Side-chain replacements in a nanobody against a DUF448 protein

The surface covered by this nanobody combined two helical stretches with neighboring loops and short strands, and it offered charged side chains, hydrophobic patches and exposed backbone. It belonged to a DUF448 domain-containing protein from a Clostridiales bacterium. All structures and outcomes here came from computational prediction, and none was measured at the bench.

Target sequence: MKSNKQPTRTCIACKQQNDKKNLLRIVKTEDGAVLDKTGKSNGRGAYICNDIKCIEKCIKSKALNRAFSTNIQPNVYEKLKEDFLAGNNQ

Starting nanobody: QVQLVESGGGLAQAGGSLRLSCAASGRIPSNYILAWFRQPPGKEREFVAAGDWSDDSTYYADSVKGRFTISRDNAKNTVYLQMNSLKPEDTAVYYCAAFISGPGTPRYTERYWGQGTQVTVSS

Predicted structure:
């Protein structure tokens, strides 16, 4: 039995790999994108570190536009930052 | 465990200033974010400002940028929120919070809250 079967993902901001449990998931919605508070919402997802520096870099570089192949509006990025700070550990 | 106590709230007139304090118990690990939130009457709690204890980075909600300044005094284990150019819309209970943020942080983390301090801004 191997304990190394933890699923990993790459942070869209810093490009480092981490165990999925150590990453926040952002899920694409019809109106843009939201933090996936359960980690299990249906839909296309992107992963980011639970780290304010990665959130800031994501906004500055517009990383979700590339991850979701669509234009994500600035107010969606600002809402994601606010939700990260307010409820990322609920 | 981190315990947080806010002080410095009160009444202010529009255009005035207040300085809030948040005293933290014990040592604050370098991987903690200290932040201010507020809850206006009848509204959900919203983010105001945050400071990264490790590198002095600061973050602000757009509604307070340029008017509020977060700072800290490590010797007193205290975080401050200097609130200038106050508006009636700034009326809220202000909360200090502490939580972990950084590389490798689990998605589920502990969050510590103070009891809150009332700020009322009259026109």
């Amino acid at each position: 039995m191997k304990s190394n079967k933890q699923p990993t993902r790459t942070c869209i901001a810093c490009k480092q790999q981490n165990d999925k449990k150590n990453l926040l998931r952002i899920v694409k919605t019809e109106d843009g994108a939201v933090l996936d508070k359960t980690g299990k919402s249906n839909g296309r997802g992107a992963y980011i570190c639970n780290d304010i520096k990665c959130i800031e870099k994501c906004i500055k570089s517009k990383a979700l536009n590339r991850a979701f192949s669509t234009n994500i509006q600035p107010n969606v990025y600002e809402k994601l930052k606010e939700d990260f700070l307010a409820g990322n550990n609920q | 465990q981190v315990q947080l106590v806010e002080s410095g709230g009160g009444l202010a007139q529009a255009g005035g200033s207040l300085r809030l304090s948040c005293a933290a118990s014990g040592r604050i690990p370098s991987n903690y974010i200290l932040a201010w939130f507020r809850q206006p009457p009848g509204k959900e709690r919203e983010f105001v400002a945050a400071g990264d204890w490790s590198d002095d980075s600061t973050y602000y909600a757009d509604s307070v940028k340029g008017r509020f300044t977060i700072s800290r005094d490590n010797a007193k284990n205290t975080v401050y929120l200097q609130m200038n150019s106050l508006k009636p819309e700034d009326t809220a209970v202000y909360y200090c919070a502490a939580f972990i943020s950084g590389p490798g942080t689990p998605r589920y983390t502990e969050r510590y809250w103070g009891q809150g301090t009332q700020v009322t801004v009259s026109s």

Residues are numbered sequentially along each chain, with no antibody numbering scheme. At the start, the binder's framework residues Phe37 and Phe47 lay against target Leu85. In CDR2, Asp52 and Asp55 formed salt bridges with target Lys53, and Tyr59 rested on target Ile52 and Glu56. CDR3 ran past target Lys21, Asn50 and Ile52. Each mutant was compared with the best design so far, called the reference, which was initially this nanobody.

Arg107→Tyr, in CDR3, ranked about level with the reference. The arginine had rested on target Lys21 and shared a backbone hydrogen bond with it. In a shifted pose, the tyrosine lay against target Leu24, Asn50, Phe84 and Gly87 and hydrogen bonded to the backbone of Asp83, Phe84 and Gly87. The new contacts apparently only made up for the old, and the replacement was not kept.

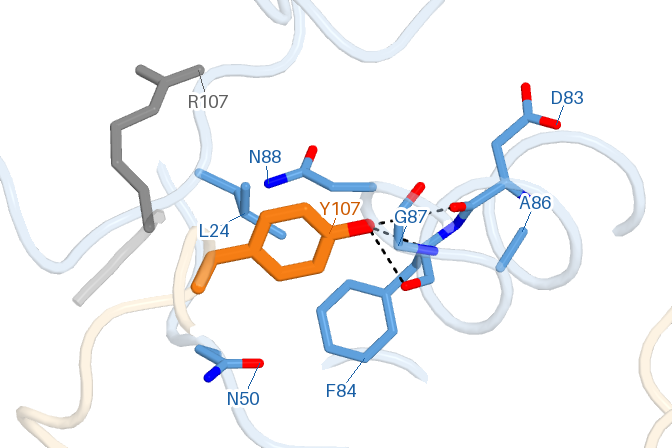
Arg107→Tyr near target Leu24, Asn50 and Phe84, with the old side chain gray, the new one orange and target residues blue. The close-ups each come from a single predicted structure, whose polar contacts are dashed; some don't hold up in repeat predictions, and the text doesn't count them.

Ser101→Asp/Pro103→His was predicted to destabilize the complex severely. In CDR3, Ser101 had hydrogen bonded to the backbone of target Ile52, while Pro103 grazed target Asp51. The mutant had no reliable pose, so its contacts could not be read. A carboxylate near Asp51 may have been repelled, or the loop may have needed the proline's rigidity.

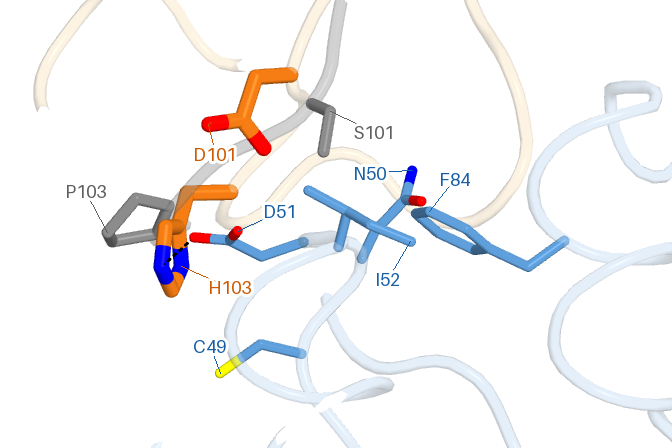
Ser101→Asp/Pro103→His with target Asn50, Asp51 and Ile52.

Arg107→Gln/Thr109→Lys/Arg111→Leu ranked far lower. Besides the contact of Arg107 with target Lys21, these CDR3 positions had offered only glancing touches: Thr109 to target Asn50 and Asn89, and Arg111 to target Ala86 and Gly87. No dependable binding arrangement emerged, and the loss could not be traced to one replacement.

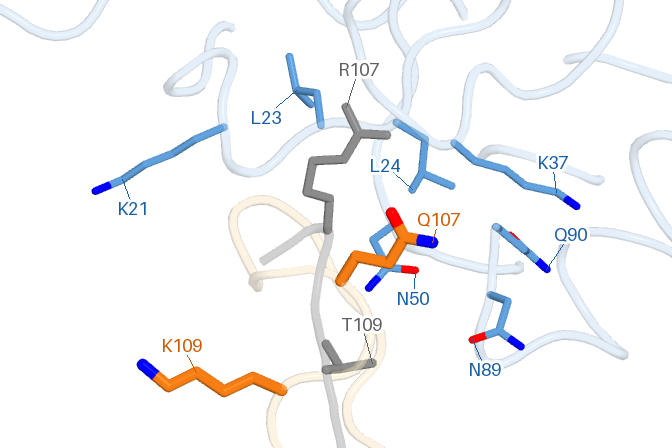
Arg107→Gln and Thr109→Lys with target Lys21, Asn50 and Asn89.

Phe99→Trp/Thr105→Val was computed to be favorable and became the reference. Both CDR3 positions kept their partners: tryptophan brushed target Leu85 as phenylalanine had, and valine lay on target Asn50 as threonine had. Elsewhere, binder Arg107 gained hydrogen bonds to the backbone of target Lys20 and Leu23, and binder Tyr108 to that of target Lys37. The larger ring, or the swap of a hydroxyl for a methyl group, may have seated the loop better.

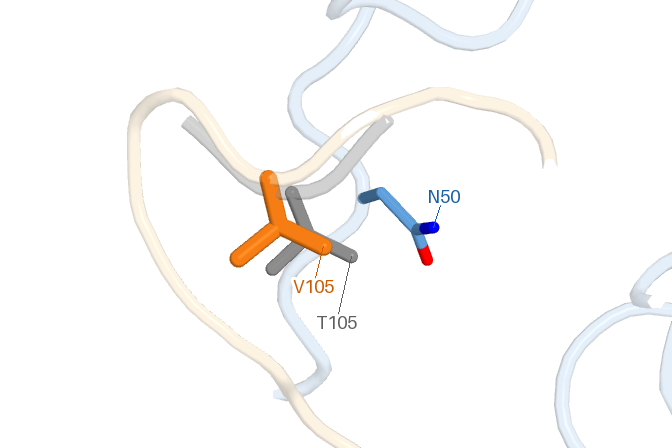
Thr105→Val beside target Asn50.

Asp52→Leu/Gly104→Asn/Thr109→Ala was predicted to strengthen binding, and all three replacements were carried forward. In CDR2, Leu52 traded the salt bridge for packing against target Lys53, whose long hydrocarbon stem can suit a nonpolar neighbor. In CDR3, Asn104 hydrogen bonded to target Asn18, which glycine had only skimmed, and Ala109 made no lasting contact. The gain belonged to the set, and came although binder Phe37 left target Leu85 and binder Arg107 lost its bond to target Leu23.

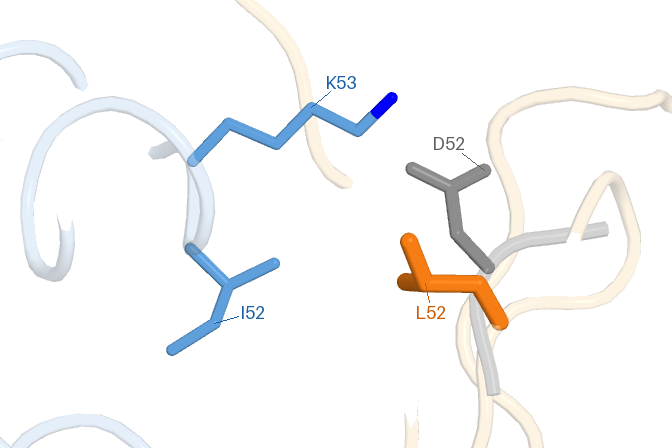
Asp52→Leu with target Ile52 and Lys53.

Gly102→Lys/Arg111→Phe was expected to be a much weaker binder. In the current reference, Arg111 hydrogen bonded to the backbone of target Phe84, Leu85 and Ala86. These residues ended a helix, where free carbonyl groups generally welcome a positively charged donor. Phenylalanine could not donate and merely lay on target Gly87. Lys102 preserved the backbone bond to target Asn50, but binder Asn104, Val105 and Arg107 lost interactions, suggesting a wider disturbance of CDR3.

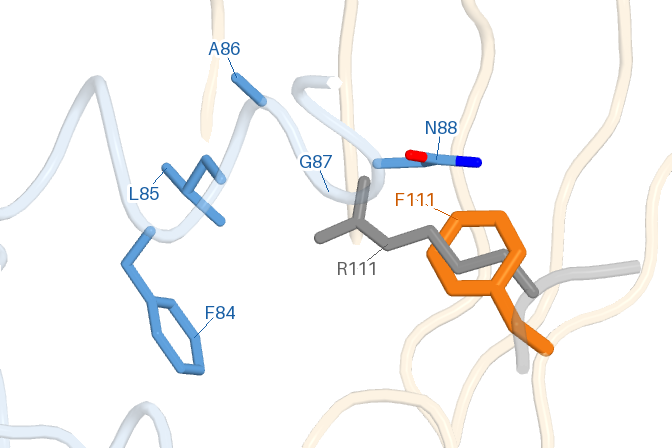
Arg111→Phe with target Phe84, Leu85, Ala86 and Gly87.

With Ile33→Leu/Arg111→His, the design again ranked far lower. Leu33, in CDR1, touched target Ile52 just as isoleucine had. The shorter histidine gave up the bonds to the helix end and settled against target Asn89. Added packing of binder Phe37 and Trp99 on target Leu85 did not compensate. Loss of the arginine was the likelier cause, though it was not tested alone.

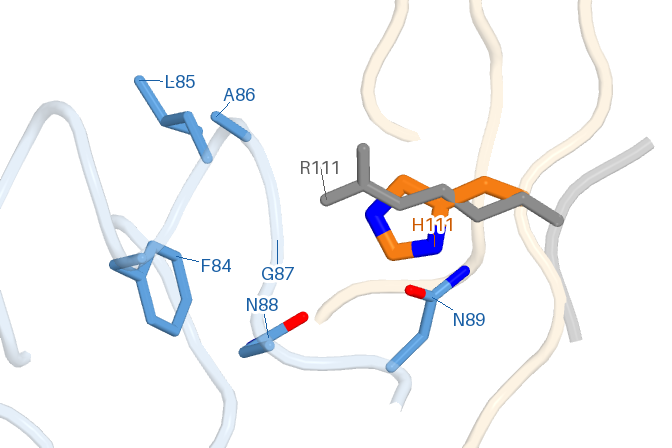
Arg111→His with target Phe84, Leu85, Ala86 and Asn89.

Tyr108→Asp was predicted to stabilize the complex and gave a new reference. By this stage the CDR3 tyrosine only brushed target Gln90, and the aspartate had no persistent partner. The gain belonged to this single replacement, but the contacts did not explain it. An effect on loop shape or overall charge was possible.

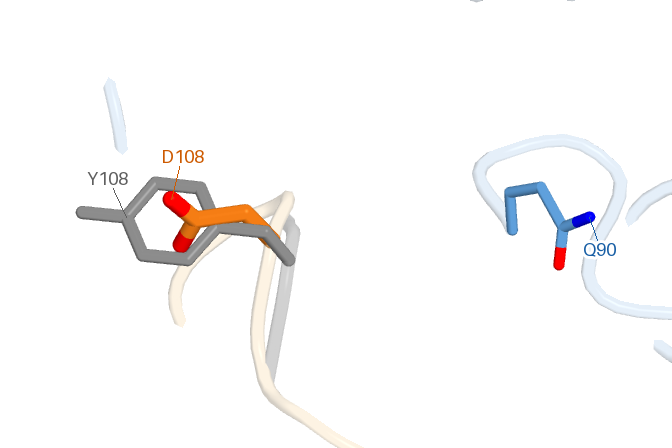
Tyr108→Asp near target Gln90.

Asn104→Thr/Pro106→Asn/Arg111→Phe was computed to be highly unfavorable. The original CDR3 residues had all made hydrogen bonds: Asn104 to target Asn18, the backbone of Pro106 to target Asn50, and Arg111 to the helix end. The mutant could not be placed on the target with confidence, perhaps because several anchors and a stiffening proline were changed together.

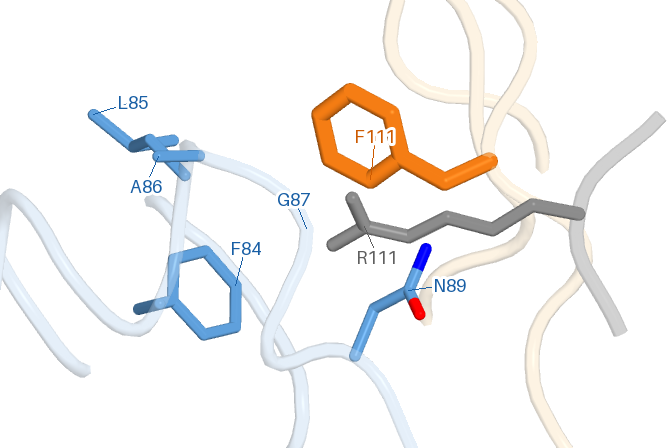
Arg111→Phe with target Phe84, Leu85 and Ala86.

Tyr59→Trp/Ser101→Gly/Arg107→Tyr ranked well below the reference, a large drop. Trp59 retained the tyrosine's packing on target Ile52 and its hydrogen bond to Glu56, but no longer packed on Glu56 or Leu85. Glycine, lacking a hydroxyl, lost the bonds that Ser101 now made to target Asp51 and the Ile52 backbone. Tyr107 held the arginine's contacts with target Lys21, so suspicion fell mainly on the other two replacements.

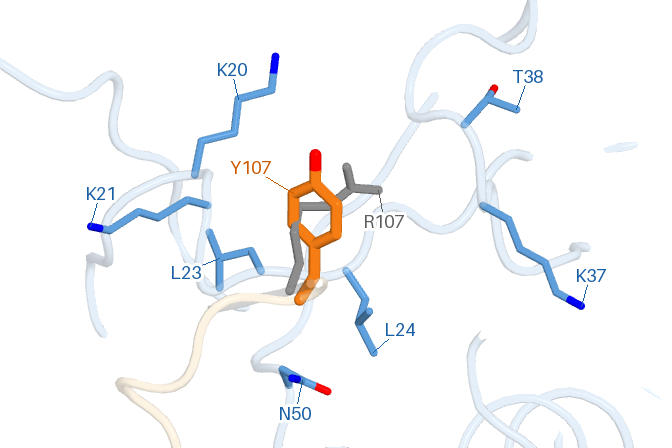
Arg107→Tyr with target Lys21, Leu23 and Leu24.

Ser101→Leu/Pro103→Tyr was predicted to weaken binding greatly. Leucine put a nonpolar group against the charged target Asp51 in place of serine's hydrogen bonds. Pro103 had bonded through its backbone to target Asn18, whereas tyrosine leaned on Asn18 and bonded to the backbone of target Gln17. Binder Gly102, Ile33 and Tyr59 also lost their respective contacts with target Asn50, Ile52 and Leu85. This part of the loop seemed to have little room for two bulkier residues.

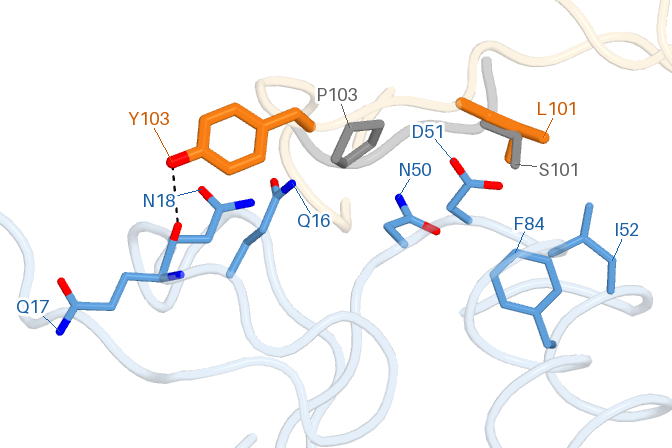
Ser101→Leu/Pro103→Tyr with target Gln17, Asn18, Asp51 and Ile52.

Ser54→Gly left the ranking essentially unchanged and was not adopted. Neither residue at this CDR2 position made sustained contact with the target, which fitted the lack of effect.

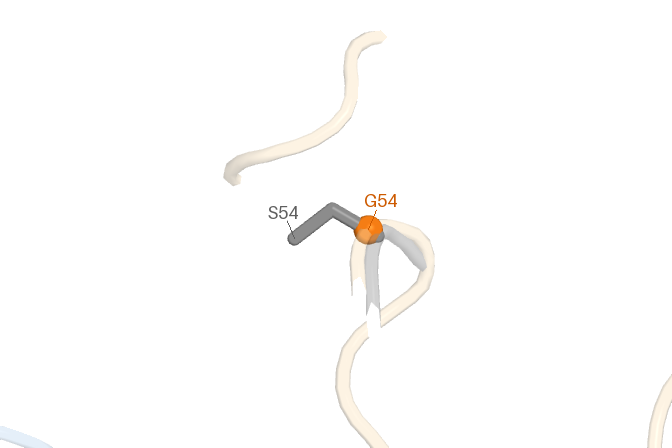
Ser54→Gly, with no target residue close enough to be drawn.

Tyr59→Thr/Arg111→Asn was computed to be strongly unfavorable. The tyrosine had spanned target Ile52, Glu56 and Leu85. The smaller threonine kept Leu85 and hydrogen bonded to target Lys81, but let go of Ile52 and Glu56. Asn111 lay on target Asn89 without bonding to the helix end, and binder Ser101, Asn104 and Val105 lost interactions too. Both new side chains were polar, but probably too short to do the old jobs.

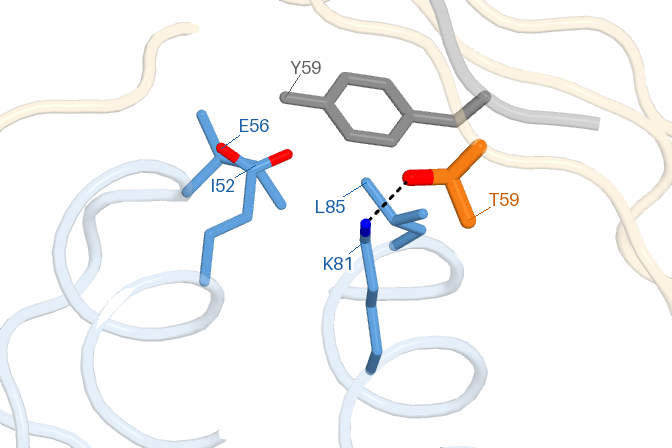
Tyr59→Thr with target Ile52, Glu56, Lys81 and Leu85.

Ser57→Val/Gly102→Tyr/Arg107→Asn was expected to be a far weaker binder. In CDR2, Val57 lost only a faint touch on target Lys53. Asn107 kept the backbone bond to target Lys21 and added bonds to the backbone of Lys21 and Leu23. Tyr102, however, lost the glycine's backbone bond to target Asn50 and only skimmed Asn50 and Asp51. Glycine permits tight turns and close approach, so its removal was a plausible cause.

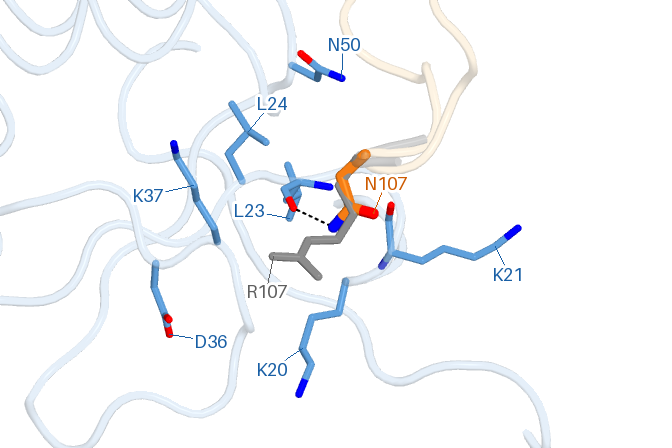
Arg107→Asn with target Lys21, Leu23 and Leu24.

Glu110→Lys was computed to be roughly neutral, and the reference stayed. Although next to Arg111 in CDR3, this position had no steady target partner with either charge.

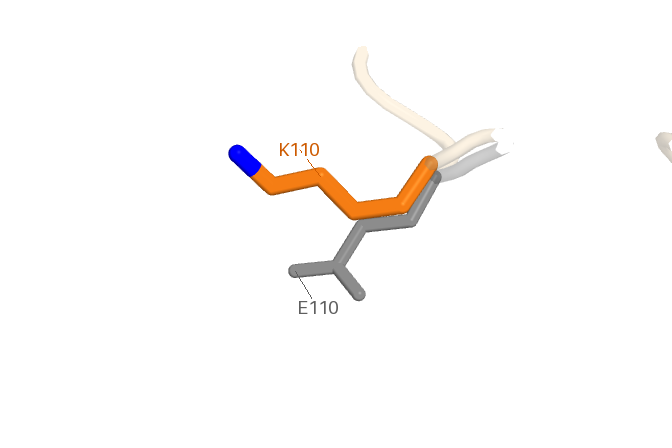
Glu110→Lys, with no target residue near enough to be shown.

Pro29→Arg/Glu110→Lys made no clear difference to the ranking and was set aside. Position 29, in CDR1, stayed clear of the target before and after, as did position 110. Binder Arg107 gained packing on target Leu23, while binder Asn104 lost its bond to target Asn18, suggesting that this bond was not essential.

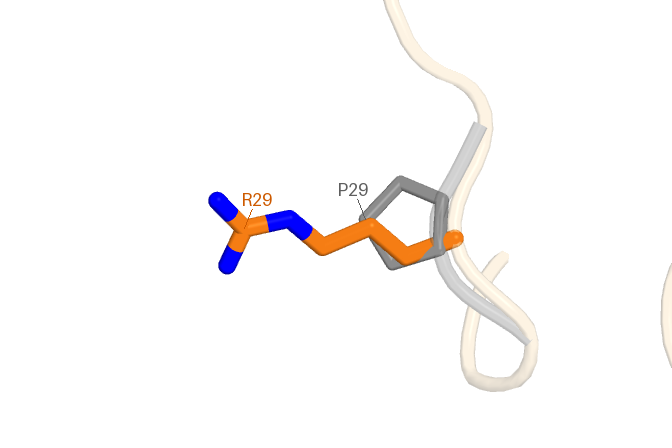
Pro29→Arg, with no target residue within drawing range.

Arg107→Thr/Arg111→Ser was predicted to destabilize the complex sharply. Thr107 preserved the backbone bond to target Lys21 and packed against target Leu23, Leu24 and Asn50. Ser111 lost the bonds to the helix end and only grazed target Asn88 and Asn89. Binder Asn104 also released target Asn18. Since position 107 remained well engaged, the missing reach and charge at 111 offered the simpler explanation.

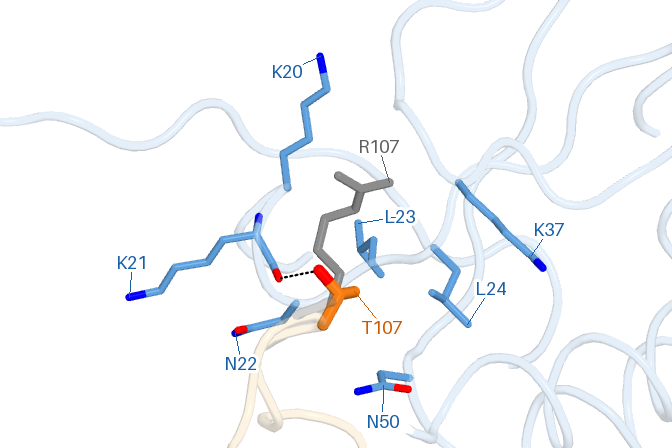
Arg107→Thr with target Lys21, Leu23, Leu24 and Asn50.

Ser101→Asn ranked on a par with the reference and was not retained. Asparagine reproduced serine's hydrogen bonds to target Asp51 and the Ile52 backbone, and added packing on Asp51, while binder Pro103 came to rest on target Cys49. A compact, uncharged hydrogen-bonding group appeared sufficient here.

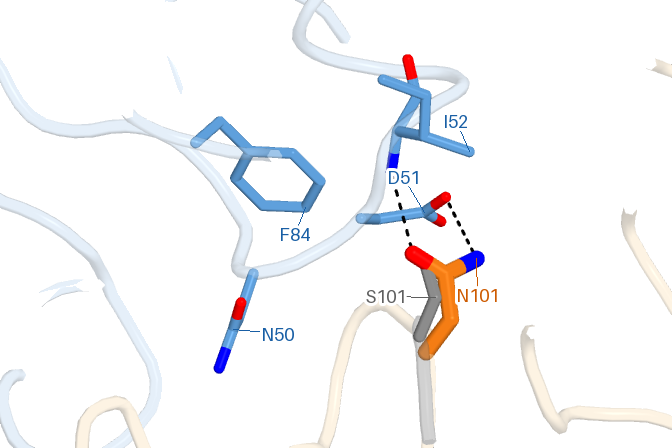
Ser101→Asn with target Asn50, Asp51 and Ile52.

Ala50→Val/Gly102→Asp/Arg111→Asn ranked far lower. Ala50, in CDR2, had lightly touched target Leu85, Gly102 had bonded to the backbone of target Asn50, and Arg111 had held the helix end. No trustworthy pose was obtained. The result matched earlier mutants altered at 102 or 111, without singling out either.

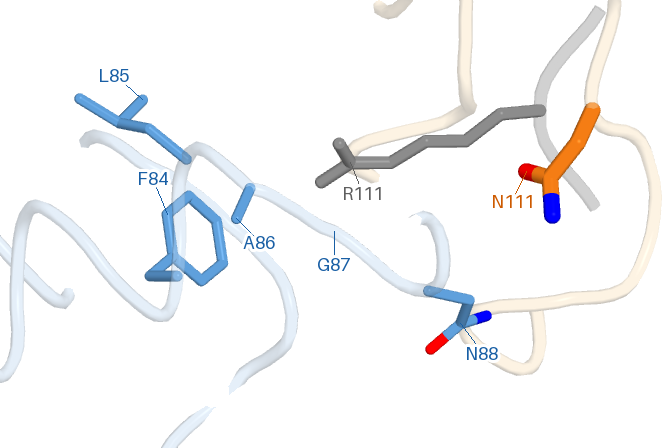
Arg111→Asn with target Phe84, Leu85 and Ala86.

The best design overall was therefore the reference established by Tyr108→Asp, carrying Asp52→Leu/Phe99→Trp/Gly104→Asn/Thr105→Val/Tyr108→Asp/Thr109→Ala. It ranked far higher than the starting nanobody, and its interface was predicted with confidence.

Final sequence: QVQLVESGGGLAQAGGSLRLSCAASGRIPSNYILAWFRQPPGKEREFVAAGLWSDDSTYYADSVKGRFTISRDNAKNTVYLQMNSLKPEDTAVYYCAAWISGPNVPRDAERYWGQGTQVTVSS

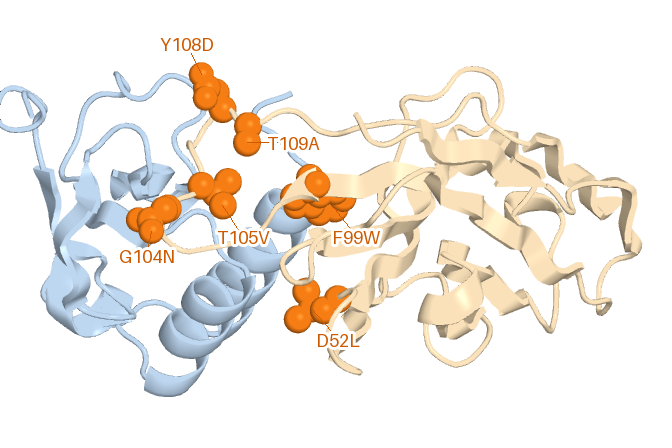
The whole final complex, with the target pale blue, the binder pale orange and side chains that differ from the start as orange spheres.

Against this target, the predictions favored hydrophobic cover for its two helical stretches. Binder Phe37, Phe47 and Trp99 covered the patch formed by target Leu85 and Ala86, while binder Ile33 and Tyr59 covered target Ile52. Tyr59 also reached target Leu85 and hydrogen bonded to Glu56. Binder Asp55 supplied a salt bridge to target Lys53, and a second acid at binder position 52 was dispensable.

The rest of the site called for well-placed hydrogen bonds from CDR3. The predictions favored serine or asparagine at 101, facing target Asp51 and Ile52, and the long, positive arginine at 111, facing the backbone of target Phe84 to Ala86. Between them, Gly102, Pro103, Asn104, Val105 and Pro106 fitted the loop against target Asn50 and Asn18. Position 107 bonded to target Lys21 through its backbone, which several side chains allowed. Aspartate was preferred to tyrosine at 108, for reasons the contacts left open, and the replacements tried at 29, 54 and 110 mattered little.

The changes to avoid were replacing Arg111, Gly102, Pro103 or Tyr59, and putting an acidic, nonpolar or absent side chain at 101. Every such mutant ranked far lower, but each carried other replacements too, so these cautions remained inferences, with the most repeated support for keeping Arg111.